# A Minibinder on the Surface of RelE

The surface in front of us belongs to RelE, an addiction module toxin from Rhodospirillales. The binder covers a patch made of several strands, their neighboring loops and the beginning of a helix, where nonpolar side chains lie among lysines and arginines.

Here is the target sequence: MRVISKKKLRQFWEMQGRENSKTELEVWYDVTNKAQWQHFDDVKQSFGSRVDLAYGKTVFDVRNNKYRLICSIDYQRHGVLVLWIGTHKEYDELNKNKGKKLKEL

And here is the starting binder, a three-helix design of 74 residues: QEFTKEDIEILEKILDYYLSQKDISPATKALVKALKAKLKSLKKKSKISAKEERKLMNALWEAAFELAEEIDAQ

Predicted complex (target, then binder):
Amino acid sequence: MRVISKKKLRQFWEMQGRENSKTELEVWYDVTNKAQWQHFDDVKQSFGSRVDLAYGKTVFDVRNNKYRLICSIDYQRHGVLVLWIGTHKEYDELNKNKGKKLKEL
Amino acid sequence: QEFTKEDIEILEKILDYYLSQKDISPATKALVKALKAKLKSLKKKSKISAKEERKLMNALWEAAFELAEEIDAQ
């Protein structure tokens, strides 16, 4: 898959207090960049219980439920757009009010 | 038709992401704006053939991916 973008992942792990996300985001990027996903079941095979769908977006658990990574995936063009990265606590804020902010991403 | 409302939305988000980057050169910024204008023009036009539309849409997506690779290589 073509990921847009590694720079957004790097910007996140370069933030103060986010440095321990680097290794797992790099693994996530490597797995995703090498993958040829055609539908969500392929994503689920790659990431198991660490991936799920929410409001048509693909949500990844990074570093044992410490961080969340939200993407839009174009399976026809093999594109992965990184929409948002944050802590689990920040994700809970997005998901408030039946996902109002999460839907808007 | 090959391109959907969802495809347009994702591509628009990609182009807007590039415009938000502080370190984007004036030349790259002009290219992104031109790609957005092309996408907007495609949305307004009456029918072109499905084959021609697919070629144009794939070219727009490919340009967006190439810009991501250039930005990531910095």
């Amino acid at each position: 898959m073509r990921v847009i973008s590694k720079k957004k992942l790097r910007q996140f792990w370069e933030m103060q207090g986010r440095e321990n996300s680097k290794t797992e985001l790099e693994v996530w990027y490597d797995v995703t960049n090498k993958a040829q996903w055609q539908h969500f079941d392929d994503v689920k095979q790659s990431f198991g219980s660490r991936v799920d769908l929410a409001y048509g977006k693909t949500v990844f658990d990074v570093r044992n439920n410490k961080y969340r990574l939200i993407c839009s995936i174009d399976y026809q063009r093999h594109g992965v757009l990184v929409l948002w990265i944050g802590t689990h606590k920040e994700y809970d804020e997005l998901n408030k009010n039946k996902g109002k902010k999460l839907k808007e991403l | 038709q090959e391109f959907t409302k969802e495809d347009i939305e994702i591509l628009e988000k990609i182009l807007d992401y590039y415009l938000s980057q502080k370190d984007i050169s004036p030349a790259t910024k002009a290219l992104v704006k031109a790609l957005k204008a092309k996408l907007k023009s495609l949305k307004k036009k009456s029918k072109i053939s499905a084959k021609e539309e697919r070629k144009l849409m794939n070219a727009l997506w490919e340009a967006a991916f190439e810009l991501a690779e250039e930005i990531d290589a910095q």

Every structure and binding effect we discuss is a prediction, as none of these binders has been made or tested. Each variant is built on the running best and compared with it, and all mutations are in the binder. We begin with a design that the model cannot place reliably on the target.

## The binder's amino terminus and outer helices

Our first variant combines Asp7→Gly and Lys13→Trp in the first helix with Met57→Glu in the third, and it scores below the starting design. Neither has a dependable docking position, so we have no contacts to explain the difference.

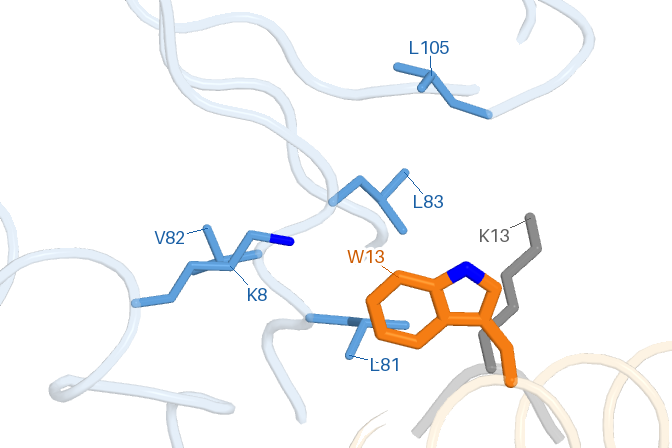
Lys13→Trp near target Lys8, Leu81, Leu83 and Leu105, with the old side chain gray, the new one orange and target residues blue, as in all close-ups. Throughout, dashed lines are the polar contacts of just the one model drawn; the discussion ignores those that don't recur across predictions.

Glu2→Arg, in the opening loop, scores about level with the starting design. The charge is reversed, but the arginine finds no lasting partner on the target, which may be why so little changes. We keep the starting sequence.

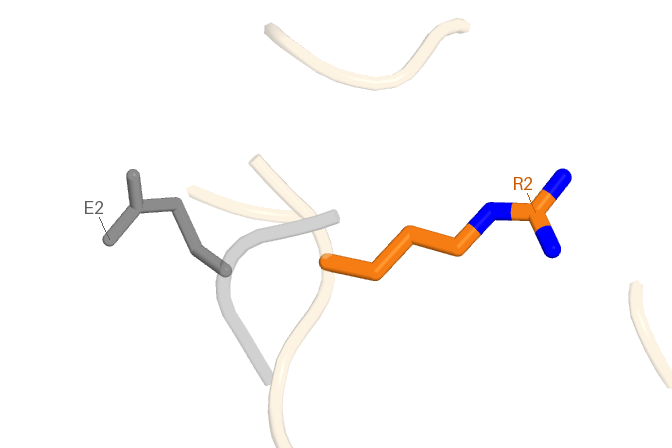
Glu2→Arg, with the old binder laid onto the new pose and no target residue close enough to draw.

Asp7→Asn with Asp72→Gln is less likely to bind, by the model. Both mutations trade a negative charge for a neutral amide, which could be unhelpful against a basic surface. With the placement still uncertain, that is only a guess.

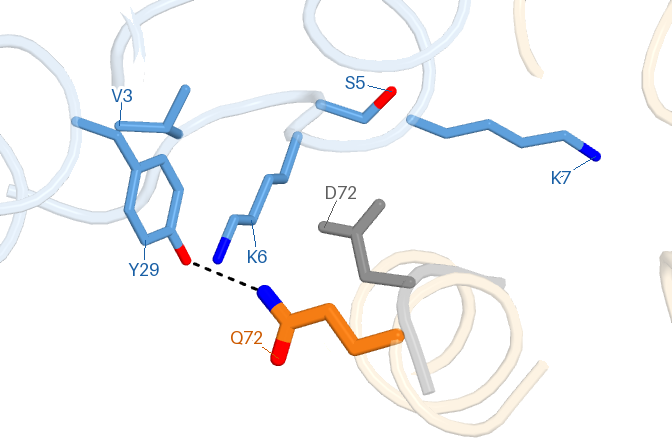
Asp72→Gln beside target Val3, Ser5, Lys6, Lys7 and Tyr29.

Asn58→Thr and Ala68→Gly, both in the third helix, are together predicted to stabilize the complex, and this variant becomes the running best. The binder now has a defined position, although neither new residue holds a steady contact. Perhaps removing the alanine's methyl group lets the helix sit closer, but we cannot separate the two mutations.

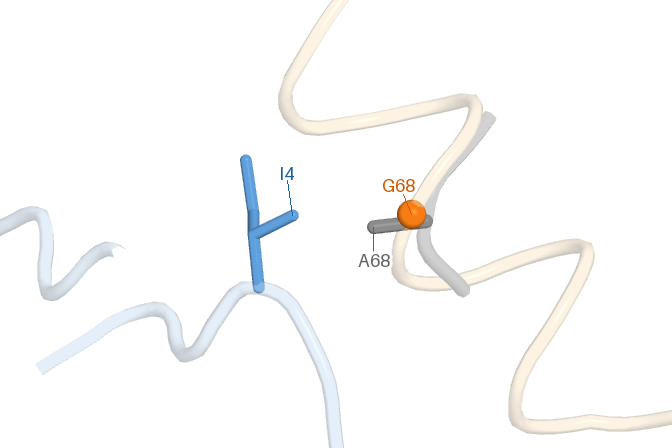
Ala68→Gly near target Ile4.

## The target's strands and the start of its helix

Phe65→Arg scores far below the running best. The binder's phenylalanine, in the third helix, rests against target Arg2, Ile4, Arg77 and Gly79, and with arginine there the model no longer settles on a complex. A flat ring suits the nonpolar stems of those target arginines, whereas another positive charge would probably be repelled by their tips.

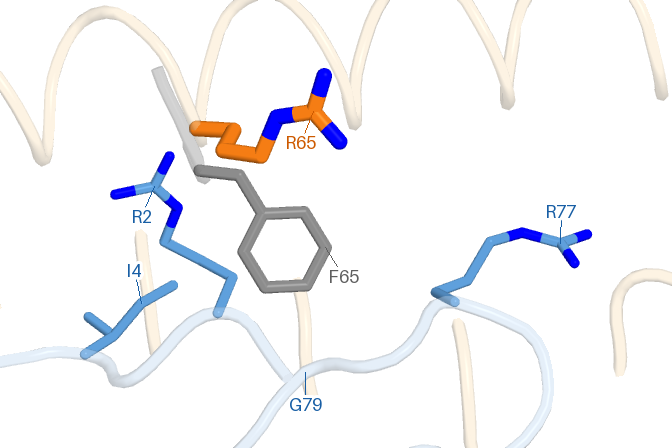
Phe65→Arg among target Arg2, Ile4, Arg77 and Gly79.

Two loop mutations, Phe3→Asp and Asp23→Ile, are predicted to destabilize the complex greatly. Beforehand, binder Phe3 leans on target Arg77 and binder Asp23 forms a salt bridge with target Lys7. Afterward the docking is uncertain. The pair removes a packing surface and a complementary charge, and either loss could be responsible.

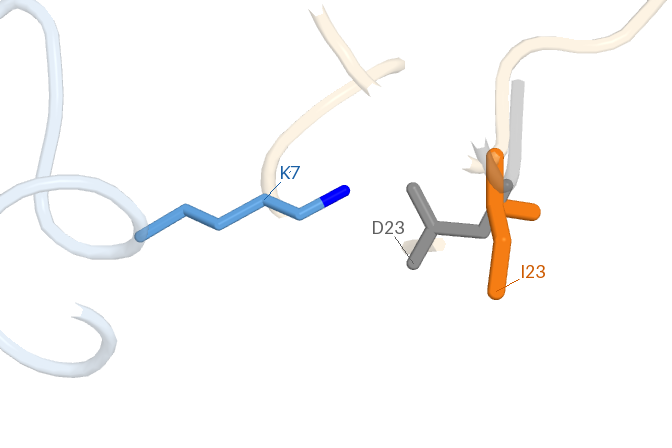
Asp23→Ile next to target Lys7.

## The second helix and the target's Arg77 loop

Leu31→Lys, in the second helix, scores above the running best and takes its place. Neither side chain stays in touch with the target. Elsewhere, binder Lys13 loses its packing and hydrogen bond with target Leu105, and binder Gln21 loses its hydrogen bond to target Lys7. The contacts do not explain this gain.

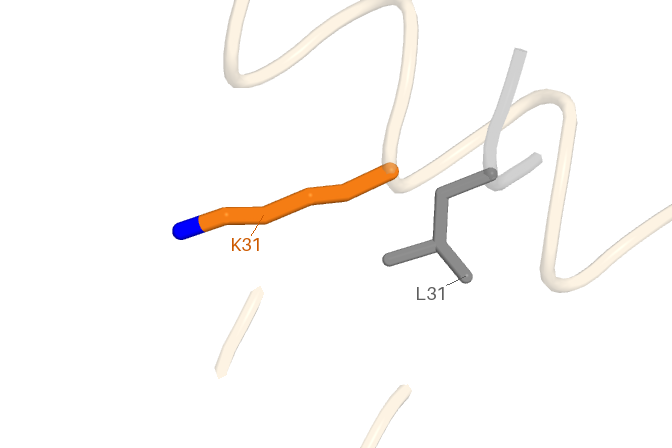
Leu31→Lys, with no target residue near enough to show.

With Ala34→Ser and Met57→His, the binder is less likely to bind, by the model. Position 34, in the second helix, has no regular target partner either way. Binder Met57 only grazes target Arg77, while the histidine makes a hydrogen bond to it. So a new hydrogen bond does not guarantee a better design.

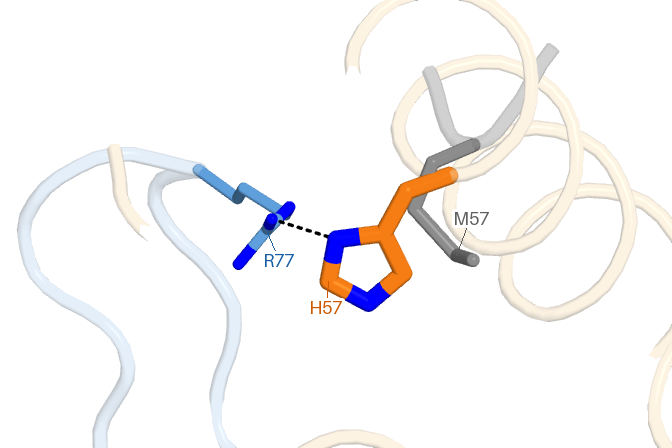
Met57→His beside target Arg77.

## Around target Ile4 and Lys7

Ile14→Leu, Tyr18→Trp and Asp72→Thr together score far below the running best. In the binder's first helix, Ile14 lies against target Ile4 and Leu81, and Tyr18 also covers that Ile4. Near the end of the third helix, binder Asp72 nestles against target Ser5 and Lys6 and hydrogen-bonds to the backbone of target Lys6 and Lys7.

A carboxylate is well suited to the free backbone NH groups at the start of a helix, and threonine is probably a weaker substitute. But the variant also reshapes the nonpolar patch, and with no reliable complex we cannot apportion the damage.

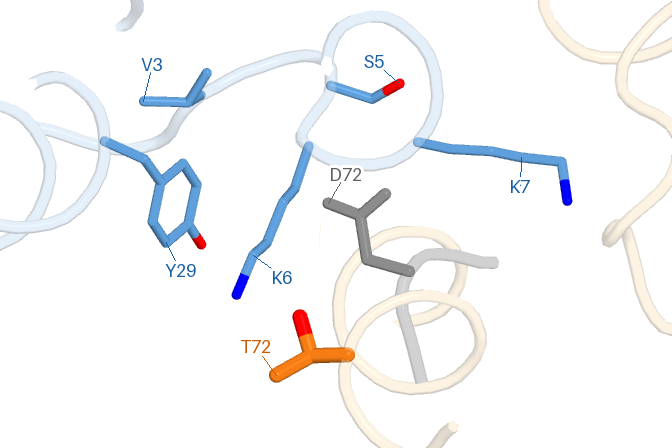
Asp72→Thr near target Ser5, Lys6 and Lys7, with the variant laid onto the earlier design's pose.

Asp23→Glu with Ile71→Val is much less likely to bind, by the model. Binder Asp23 pairs with target Lys7, and Ile71, in the binder's third helix, brushes the same lysine. These look like mild mutations, one carbon added and one removed, yet the placement becomes uncertain. Geometry around the lysine may matter as well as charge.

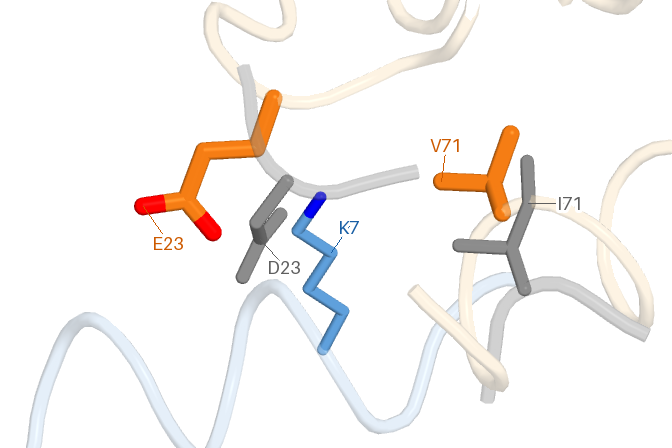
Ile71→Val and Asp23→Glu around target Lys7.

The pair Ile14→Ser and Lys45→Asp is predicted to destabilize the complex severely, and its docking is unresolved. Binder Lys45 sits in a loop without a steady target contact, so suspicion falls on position 14. A small, polar serine would hardly cover target Ile4 and Leu81 as isoleucine does.

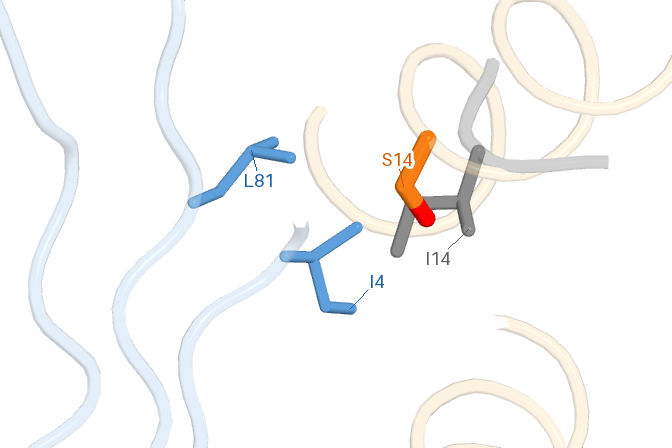
Ile14→Ser facing target Ile4 and Leu81.

Asp23→Glu returns, now with Lys38→Glu in the second helix and Ile48→Lys in the following loop, and the variant scores far below the running best. Again the model cannot place it. Of the original residues, only binder Asp23 holds on to the target, through its salt bridge to target Lys7. Both variants with the longer glutamate suggest that reach matters, though neither tests it alone.

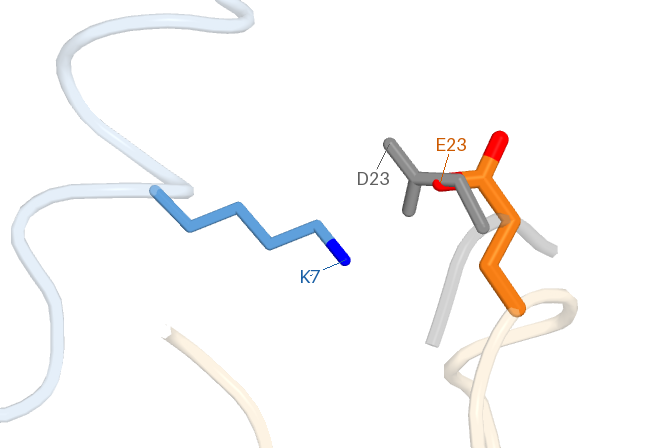
Asp23→Glu near target Lys7.

## Facing target Arg2 and Arg77

Asp7→Glu together with Glu69→Tyr is less likely to bind, by the model. Binder Glu7 keeps the salt bridge to target Arg77 and packs against it, but also approaches the like charge of target Asp74. In the third helix, binder Tyr69 merely skims target Arg2, where the glutamate makes a salt bridge.

The rest of the interface shifts too. Binder Phe3 gains packing on target Gln76, and binder Ile10 on target Ser72 and Asp74. Binder Gln21 lets go of target Lys7 and Gln11, and binder Asp72 loses its bond to the backbone of target Lys6. The added packing apparently does not make up for these losses.

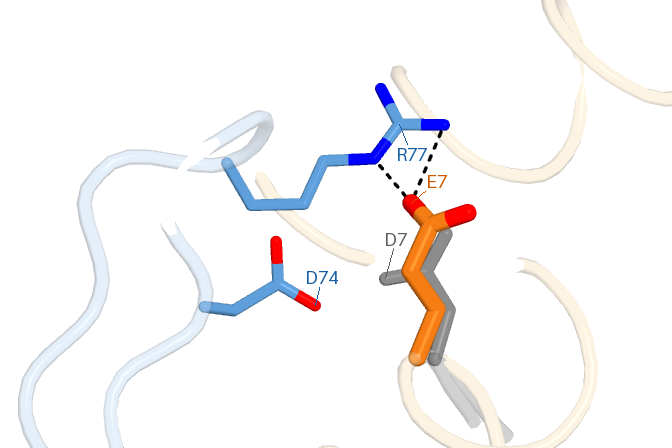
Asp7→Glu by target Asp74 and Arg77, with the old binder laid onto the new pose.

Met57→His on its own scores below the running best. This time the methionine's light touch on target Arg77 gives way to no steady contact, while binder Lys13 regains its hydrogen bond to the backbone of target Leu105. Histidine is thus unfavorable even without Ala34→Ser, for reasons the contacts leave unclear.

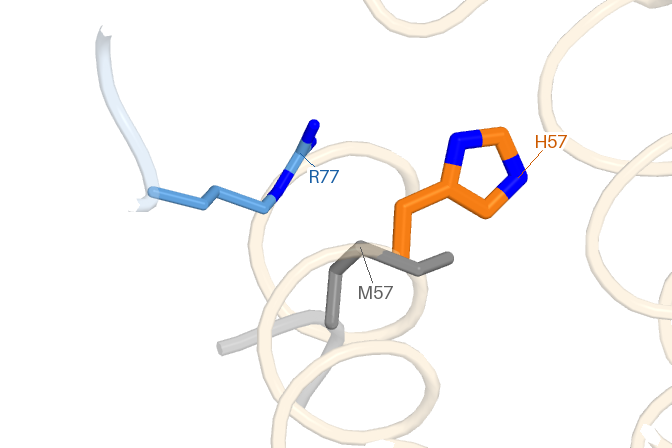
Met57→His near target Arg77.

Phe65→Leu with Glu66→Gln is predicted to destabilize the complex sharply, leaving no trustworthy placement. Leucine is nonpolar, but it lacks the broad ring that spans target Arg2, Ile4, Arg77 and Gly79. Shape may therefore matter at binder position 65, although the variant also neutralizes binder Glu66, which just reaches target Arg2.

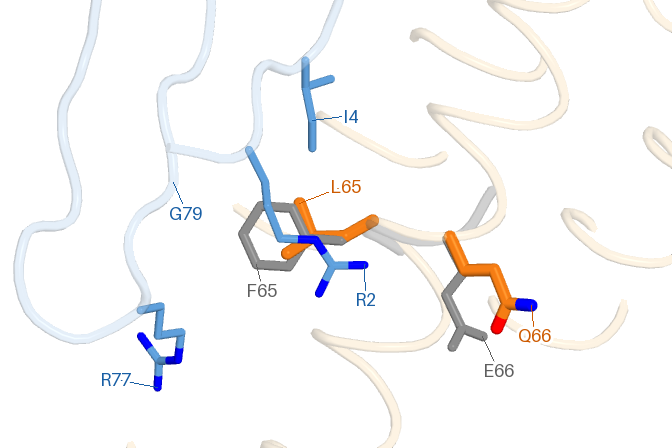
Phe65→Leu and Glu66→Gln near target Arg2, Ile4, Arg77 and Gly79, with the variant laid onto the earlier design's pose.

Glu2→Thr plus Glu66→Lys is far less likely to bind, by the model, and its position on the target is again unsettled. Binder Glu2 has no steady contact to lose. The likelier cause is the positive charge placed near target Arg2, since even a glancing neighbor can contribute attraction or repulsion.

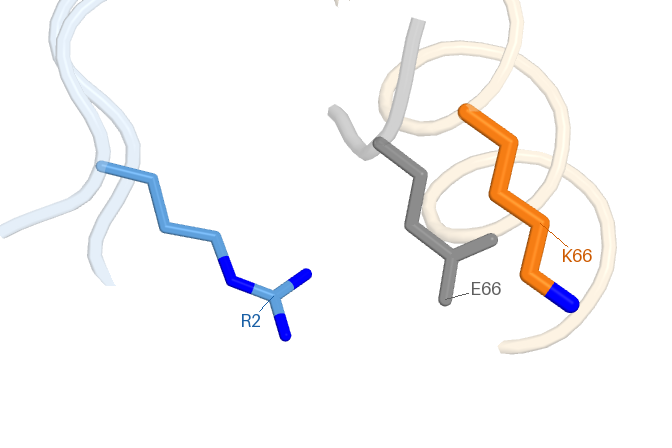
Glu66→Lys beside target Arg2.

## The rim of the interface

Gln21→Asn, Lys31→Leu and Arg54→Asp together score above the running best and are carried forward. In the loop after the first helix, binder Gln21 packs against target Lys7 and hydrogen-bonds to target Gln11, whereas the shorter asparagine hydrogen-bonds to the lysine. Binder position 31 returns to leucine, still without a steady contact.

In the third helix, binder Arg54 has no regular partner, but the aspartate lightly touches target Arg77, a plausibly better match of charge. Binder Ile10 gains packing on target Ser72 and Asp74, while binder Asp7 moves near that like-charged aspartate. No single mutation can take the credit.

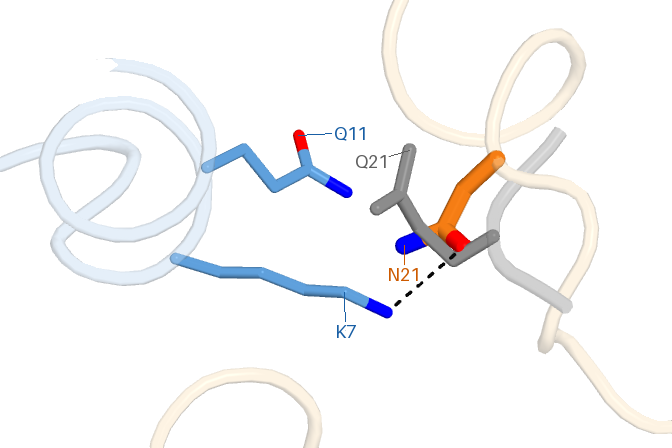
Gln21→Asn near target Lys7 and Gln11.

## What this surface asks of a binder

That last variant is the best overall. It scores far above the starting design and has a confidently predicted interface, carrying Gln21→Asn, Arg54→Asp, Asn58→Thr and Ala68→Gly.

Here is its sequence: QEFTKEDIEILEKILDYYLSNKDISPATKALVKALKAKLKSLKKKSKISAKEEDKLMTALWEAAFELGEEIDAQ

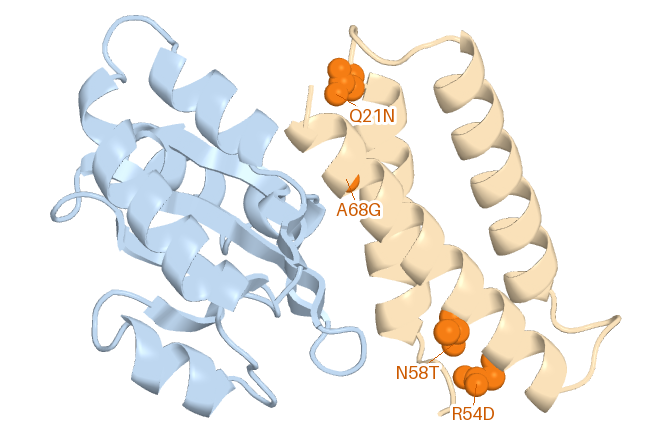
The final complex, with the target pale blue, the binder pale orange and side chains that differ from the start as orange spheres.

The predictions favor a nonpolar center over target Ile4. The binder supplies an aromatic ring at Phe65, a branched side chain at Ile14 that also reaches target Leu81, and the rings of Tyr17 and Tyr18, with Tyr17 hydrogen-bonding to target Ser5. Beside them, binder Ile10 and Trp61 pack on target Asp74, and the tryptophan also lies against target Arg77.

Around that center, they favor acidic and polar partners for the target's basic residues. Binder Glu62 and Glu69 pair with target Arg2, while binder Asp7 and Thr58 engage target Arg77. Target Lys7 takes a salt bridge from binder Asp23 and a hydrogen bond from binder Asn21, and binder Asp72 caps the backbone at the start of the target's helix.

The model disfavors arginine at binder position 65 and histidine at 57. Less certainly, because those mutations come in combinations, it argues against replacing binder Ile14 or Asp72, lengthening Asp23, or removing the negative charges facing target Arg2. What the predictions favor is close nonpolar packing, bordered by acidic side chains of the right length.